# Design review: a minibinder for a Halopelagius halobacterial output domain-containing protein

The target is a halobacterial output domain-containing protein from Halopelagius: MGERAEPYERDGSDGKTVVLRHDWDGACGVAVTVARAAAEAWTGDQTDALSLPPVGSVIDTDALERLFASLNREPSVRPNTDESELAFVRFKYVGYEVSVREDGRVTVEEHPY

The starting design is a minibinder of 77 residues: PAEVRRFTRELAAELPGGRATAVYAYRRVGPNVYDLDLRLVFETPAERQEIEARLRVTGAEREVEREAVRILRALVQ

Predicted structure:
């Protein structure tokens, strides 16, 4: 009854980062992994990805797949490449900041603005 | 410190729709090796969309710039 209208702020800004690992060799495209990560950030349930708009509405997911496919075809000549040197694409999706890294790391975090 | 070259380019004439603003920068990190940073901003009636990418590209400098434009176009369809 009054729990939804409590007068003090919750400290619920932590834990808004979701990380999933996308398998570039798997049956599903990276857009599926992105949608699942966003659903988990949203409700905590990856199956709620079915309720989200398609990732293709904000970025060309085929182009994203092709970009990373070309990078993985010619891997770095530096065996111990620092993670800061890995390629990534970052974009907004359903109010979150999404980052897709060439090694398959998909990060969804609260958009700072 | 490596020299960074930055460019801001409206890609209205180069992209379908005419609404995208592209920013790209590159820095030489080795012989024919560049770190490429890209940002593509769309203006829609509902919200501002922004796509950012970073990747390492090999090739001559003019080829790096051409590759930057190619990637930006692909990301917007």
């Amino acid at each position: 009854m009054g729990e939804r209208a409590e007068p003090y702020e919750r400290d619920g800004s932590d834990g808004k980062t979701v990380v999933l690992r996308h398998d570039w060799d798997g049956a599903c495209g990276v857009a599926v992994t992105v949608a699942r990560a966003a659903a988990e950030a949203w409700t905590g349930d990856q199956t709620d990805a079915l309720s989200l708009p398609p990732v293709g509405s904000v970025i060309d997911t085929d182009a994203l797949e092709r970009l990373f496919a070309s990078l993985n075809r010619e891997p770095s000549v530096r065996p111990n490449t620092d993670e800061s040197e890995l390629a990534f694409v970052r974009f907004k999706y359903v109010g979150y900041e999404v980052s897709v890294r060439e090694d398959g790391r998909v990060t969804v975090e609260e958009h700072p603005y | 410190p490596a020299e960074v070259r930055r460019f801001t380019r409206e890609l209205a004439a180069e992209l379908p729709g005419g609404r995208a603003t592209a920013v790209y920068a590159y820095r030489r990190v080795g012989p024919n090796v560049y770190d490429l940073d890209l940002r593509l901003v769309f203006e829609t009636p509902a919200e501002r969309q922004e796509i950012e990418a970073r990747l390492r590209v090999t090739g001559a400098e003019r080829e790096v710039e051409r590759e930057a434009v190619r990637i930006l176009r692909a990301l917007v369809q």

## The site

The binder's fourth strand pairs with a target strand, its Glu52 and Arg54 making backbone hydrogen bonds to target Arg90 and Phe88, respectively. Between them, binder Ala53 rests against target Val89. Further along, binder Arg56 forms a salt bridge with target Glu85. Binder Ile51, on the same strand, and Leu75, on the helix, both meet Ile59 in a target loop.

All structures and statements about binding here come from computation, not experiment. Each step alters the baseline, meaning the best design so far.

## The binder's helix and loops

Step 1 makes p.Glu67Arg in the helix, and by the model the design is more likely to bind. Glu67 has no stable contact, and Arg67 only grazes target Ser70 and Leu71. Such light contact explains little, but target Glu74 lies in this region, so removing a negative charge may help. The substitution enters the baseline.

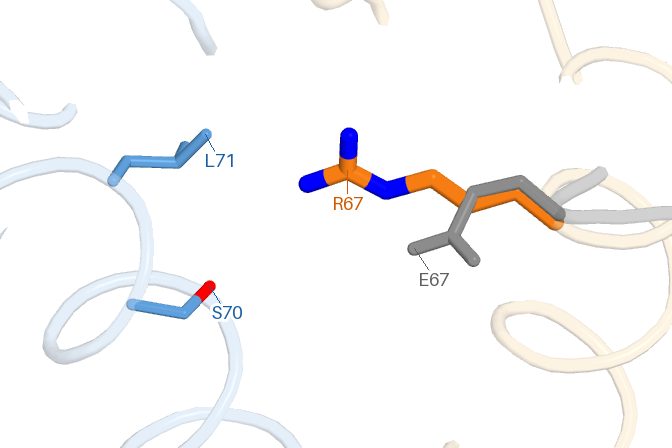
The p.Glu67Arg substitution, with the old side chain in gray, the new one in orange, and target Ser70 and Leu71 in blue. Each close-up shows one of several predicted models, with close polar atoms joined by dashes; the discussion ignores those that don't recur across predictions.

Step 2 combines the loop substitutions p.Ala13Leu and p.Glu47Gly, and the predicted likelihood of binding rises. Position 13 has no lasting contact in either form, while Gly47 gives up the glutamate's faint touch on target Ser57. Elsewhere, binder Arg56 no longer sits close to the like charge of target Arg78. That relief may contribute, but neither substitution can be credited alone. Both are carried forward.

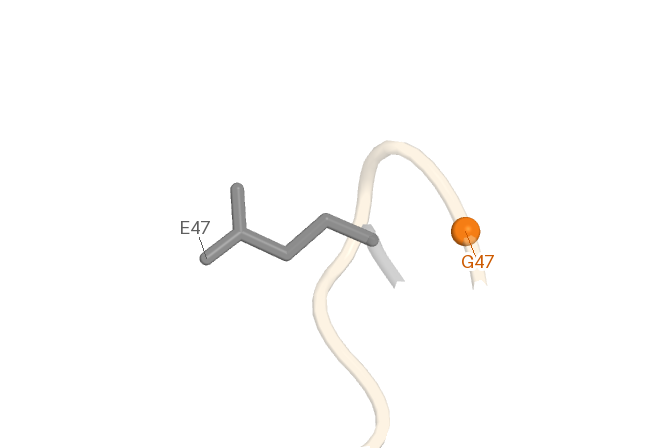
The p.Glu47Gly substitution, with the old binder laid onto the new pose and no target residue close enough to draw.

Step 3, p.Val76Ala near the end of the helix, yields a design the model finds more likely to bind. Val76 brushes target Asp60, whereas Ala76 has no steady partner. Trimming a greasy group beside a carboxylate may help, as may alanine's preference for helices, though both are inferences. Ala76 joins the baseline.

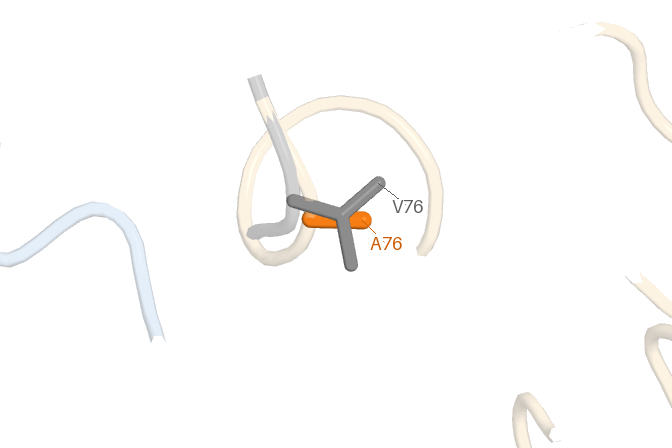
The p.Val76Ala substitution, with no target residue within drawing range.

## Around target Ile59 and Ala63

Step 4 puts p.Ile51Arg and p.Ala53Leu into the pairing strand, and the design is far less likely to bind, by the model. In the baseline, Ile51 lies against target Ile59 and Ala53 against target Val89. The variant cannot be placed reliably, so its contacts are unknown. A charge on a hydrophobic patch or a bulky group in a methyl-sized space could each disrupt the pairing, and this step cannot separate them. Neither is kept.

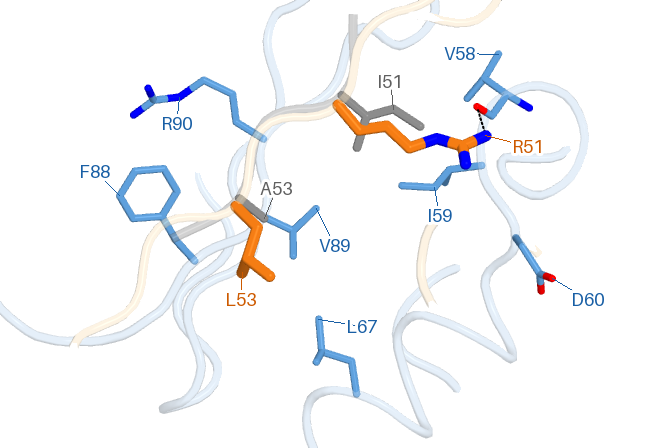
The p.Ile51Arg and p.Ala53Leu substitutions among target residues including Ile59, Leu67 and Val89.

With p.Ala74Leu in the helix, step 5 lowers the modelled chance of binding. Ala74 lightly touches target Asp60 and Ala63, while leucine presses against Ala63, Arg66 and Leu67. However, neighboring binder Leu75 loses its contact with target Ile59 and its backbone hydrogen bond with Asp60. The new packing seems to come at the expense of a better arrangement, and Ala74 stays.

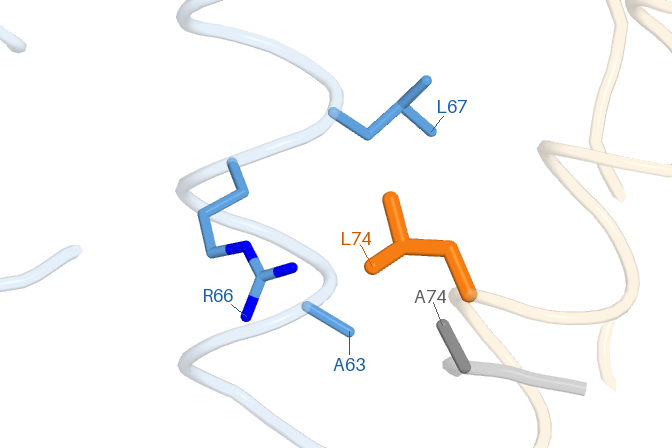
The p.Ala74Leu substitution beside target Ala63, Arg66 and Leu67.

## Outside the contact surface

Step 6 pairs p.Leu15Ser, in a loop, with p.Tyr34Phe, in the third strand. By the model, binding is about as likely as before. Neither position engages the target steadily before or after, which fits the indifference to these changes in polarity. The baseline stands.

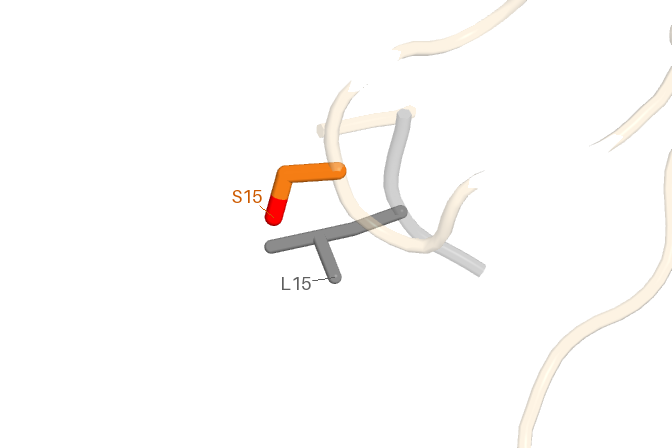
The p.Leu15Ser substitution, with no target residue near enough to show.

Step 7 introduces p.Leu11Phe in the first strand, leaving the predicted likelihood of binding much the same. Neither side chain holds a target contact, yet others shift. Binder Gln49 gains a hydrogen bond to the backbone of target Val58, binder Arg67 gains one to target Ser70, and binder Arg56 settles against target Glu85. Binder Leu75 loses target Asp60, Ala63 and Leu64 but keeps Ile59. These changes may cancel, and Leu11 remains.

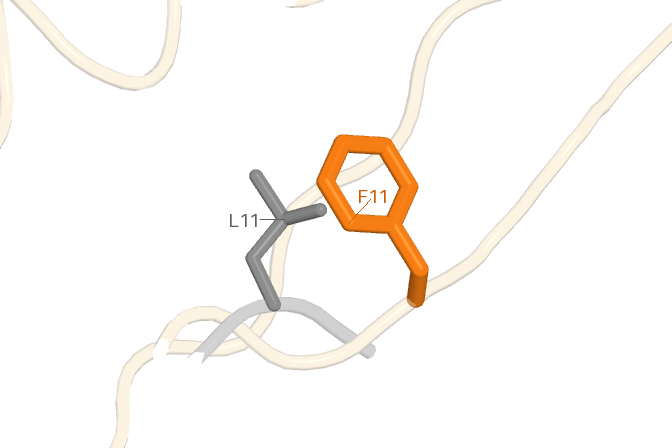
The p.Leu11Phe substitution, with the old binder superimposed on the new pose and no target residue in range.

## The pairing strand and its surroundings

In step 8, p.Glu50Ile makes the design neither more nor less likely to bind, by the model. Both side chains merely skim target Arg90, Phe91 and Lys92. Although it belongs to the pairing strand, this position apparently gains little from either charge or hydrophobicity. Glu50 is retained.

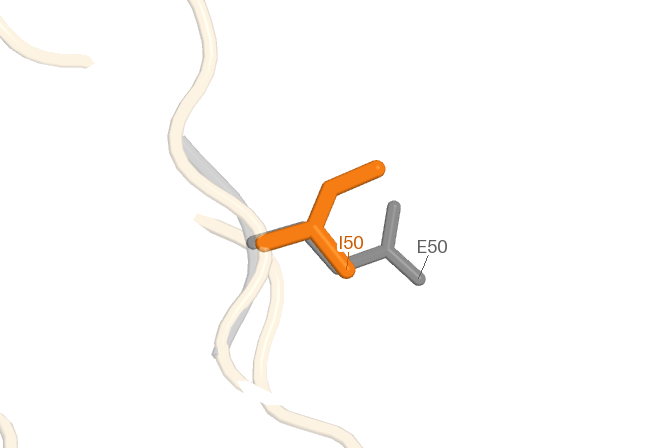
The p.Glu50Ile substitution, with no target residue close enough to appear.

Step 9 makes p.Glu52Leu, and the model judges binding less likely. Glu52 has both a backbone hydrogen bond and a salt bridge with target Arg90, though it sits near the like charge of target Glu97. Leucine keeps the backbone bond and leans on Arg90 but cannot pair with its charge. The salt bridge appears to be worth more than the packing and relief of repulsion together, so the baseline keeps Glu52.

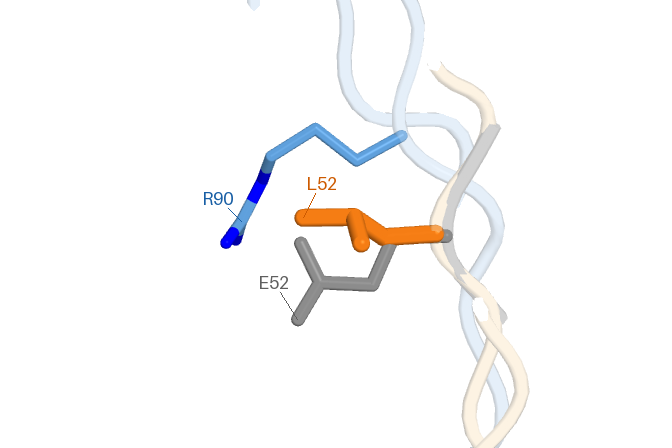
The p.Glu52Leu substitution next to target Arg90.

Step 10, p.Val33Ala in the third strand, leaves the computed prospect of binding essentially unchanged. Neither residue has a persistent target contact. Binder Arg54 gains a hydrogen bond to the backbone of target Ser84 without evident benefit, and the substitution is not adopted.

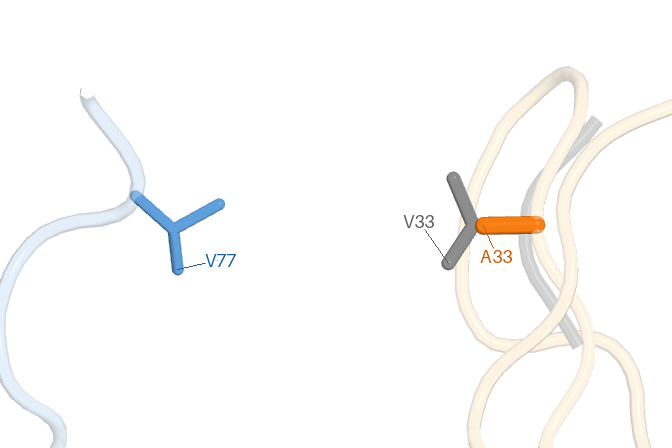
The p.Val33Ala substitution with target Val77.

Step 11 applies p.Arg54Leu and p.Arg56Phe, giving a design predicted to be less likely to bind. Leu54 preserves the arginine's backbone bond and packing with target Phe88 and adds contact with Glu85. Arg56 only skirts target Leu71, Glu74, Val77 and Glu85 in this baseline, while Phe56 lies against Arg78, Pro79 and Glu85. Binder Leu55 trades target Leu71 for Leu67. Losing both positive charges near an acidic residue may outweigh the added packing, and the pair is dropped.

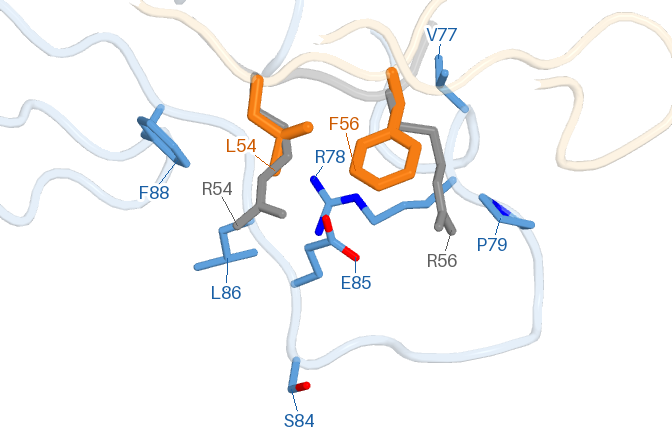
The p.Arg54Leu and p.Arg56Phe substitutions with target residues including Arg78, Pro79, Glu85 and Phe88.

## The target surface from Ala63 to Glu85

Step 12 places p.Ala74Glu in the helix, and the design is about equally likely to bind, by the model. A salt bridge with target Arg66 replaces alanine's slight contacts with Asp60 and Ala63. An exposed ion pair may barely repay the cost of shedding water. Since glutamate is tolerated, size alone probably does not explain leucine's result here. The baseline keeps Ala74.

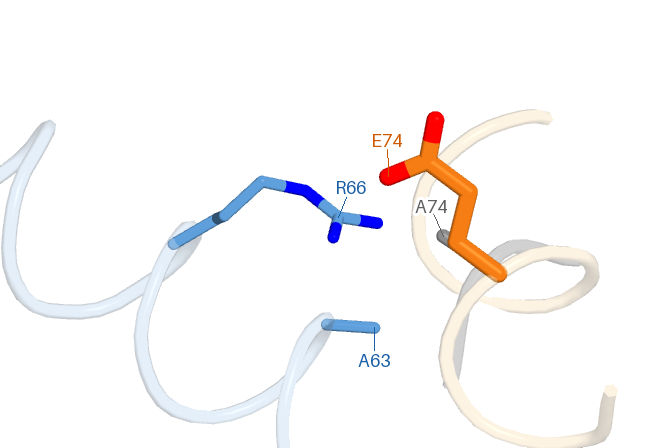
The p.Ala74Glu substitution near target Ala63 and Arg66.

Step 13 tests p.Arg56Phe alone, and the modelled likelihood of binding holds level. The ring again replaces arginine's glancing contacts with packing against target Arg78, Pro79 and Glu85. This points to p.Arg54Leu, alone or in combination, as the source of the loss in step 11. Phe56 is not carried forward.

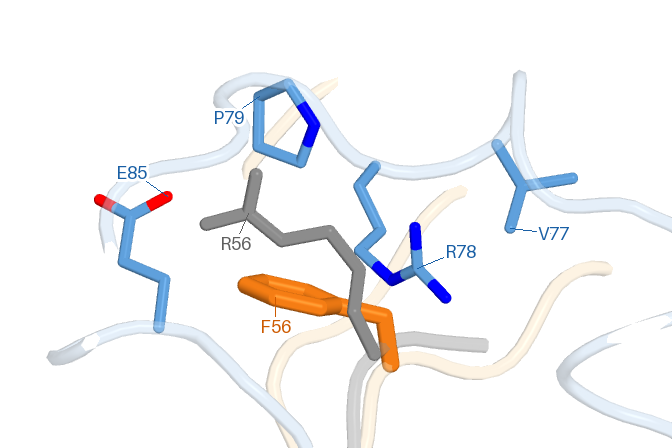
The p.Arg56Phe substitution with target Val77, Arg78, Pro79 and Glu85.

After p.Arg67Lys in step 14, the model sees binding as roughly no more or less likely. In the current baseline Arg67 forms a salt bridge with target Glu74, whereas Lys67 has no regular partner. The bridge thus looks dispensable, suggesting that step 1 owes more to removing glutamate than to a specific arginine contact. Arg67 stays.

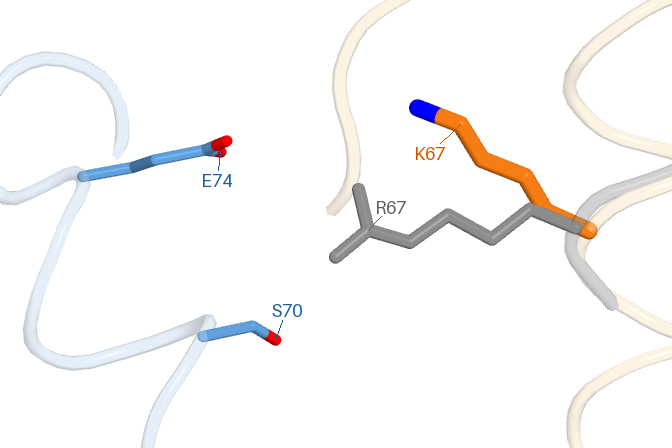
The p.Arg67Lys substitution alongside target Ser70 and Glu74.

Step 15 brings p.Arg56Met, with no appreciable change in the predicted chance of binding. Methionine only grazes target Leu71 and Glu85, much as arginine does, so the charge at position 56 again seems optional. The baseline is unaltered.

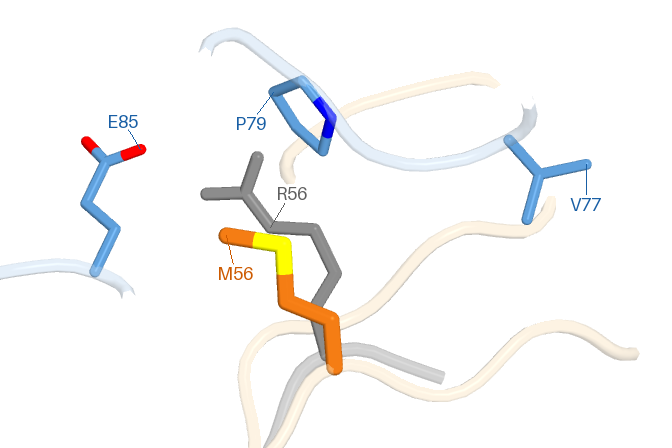
The p.Arg56Met substitution with target Val77, Pro79 and Glu85.

Step 16 joins p.Arg56Trp to p.Arg67His, and by the model the design is about as likely to bind as the baseline. Tryptophan turns light contact into packing across target Leu71, Glu74, Val77 and Arg78. His67 loses the bridge to target Glu74, while binder Asp35 gains one to target Arg78. Compensation is possible, though both positions have already tolerated change singly. Neither substitution is kept.

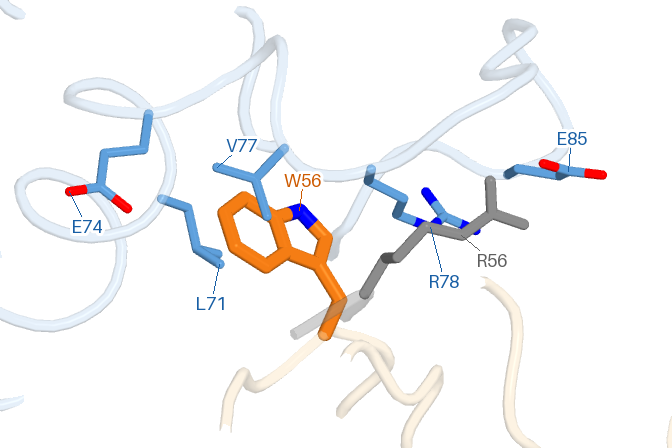
The p.Arg56Trp substitution among target Leu71, Glu74, Val77, Arg78 and Glu85.

Step 17 combines p.Glu50Gln and p.Leu75Ala, and binding becomes far less likely in the model. Gln50, like glutamate, makes only marginal contact with target Arg90 and Phe91. Leu75 nestles among target Ile59, Ala63 and Leu64 and shares a backbone hydrogen bond with Asp60. In the variant the pose shifts: Ala75 meets target Leu67 and makes a backbone hydrogen bond to Arg66, and binder Ile71 loses its hold on Leu67. Because position 50 tolerates isoleucine, losing the leucine anchor is the likelier cause, although it is not tested alone. Both substitutions are discarded.

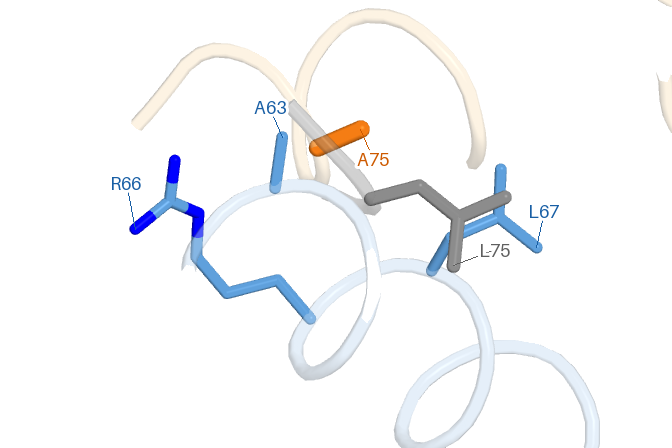
The p.Leu75Ala substitution with target Ala63, Arg66 and Leu67, the old binder laid onto the new pose.

## The whole interface

The best design is the baseline from step 3, carrying p.Ala13Leu, p.Glu47Gly, p.Glu67Arg and p.Val76Ala. By the model it is far more likely to bind than the start, and its interface is predicted with confidence.

Its sequence is: PAEVRRFTRELALELPGGRATAVYAYRRVGPNVYDLDLRLVFETPAGRQEIEARLRVTGAEREVERRAVRILRALAQ

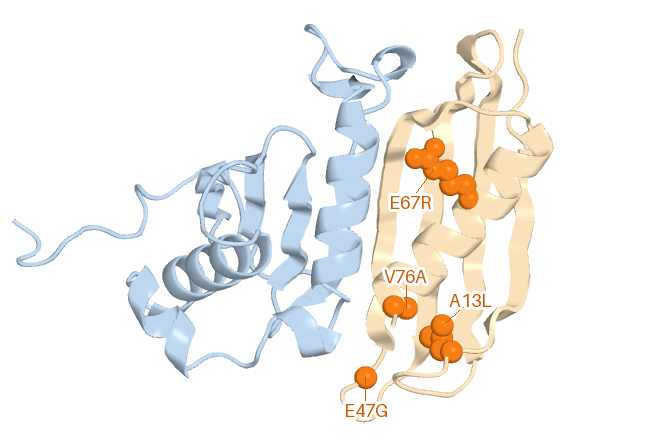
The final complex, with the target in pale blue, the binder in pale orange and side chains that differ from the start as orange spheres.

The predictions favor a binder strand paired with target Phe88 through Lys92, beside a helix covering the target's hydrophobic patch. On the strand, they favor hydrophobic Ile51 against target Ile59, acidic Glu52 opposite Arg90, small Ala53 against Val89, and probably arginine at 54 over Phe88. The evidence for positions 51 and 53 comes only from changing them together. On the helix, they favor a leucine-sized hydrophobic group at 75 among target Ile59, Ala63 and Leu64, alanine over valine at 76, and a non-acidic residue at 67. Binder Leu55 and Ile71 cover target Leu71 and Leu67, respectively, but no alternatives are tested.

Binder positions 50 and 56 accept different chemistry without predicted gain. The changes to avoid are leucine at 52 or 74, arginine at 51 together with leucine at 53, hydrophobic replacement of both Arg54 and Arg56, and probably any shortening of Leu75. Extra packing at the rim brings no predicted advantage, so preserving the strand pairing and the hydrophobic anchor comes first.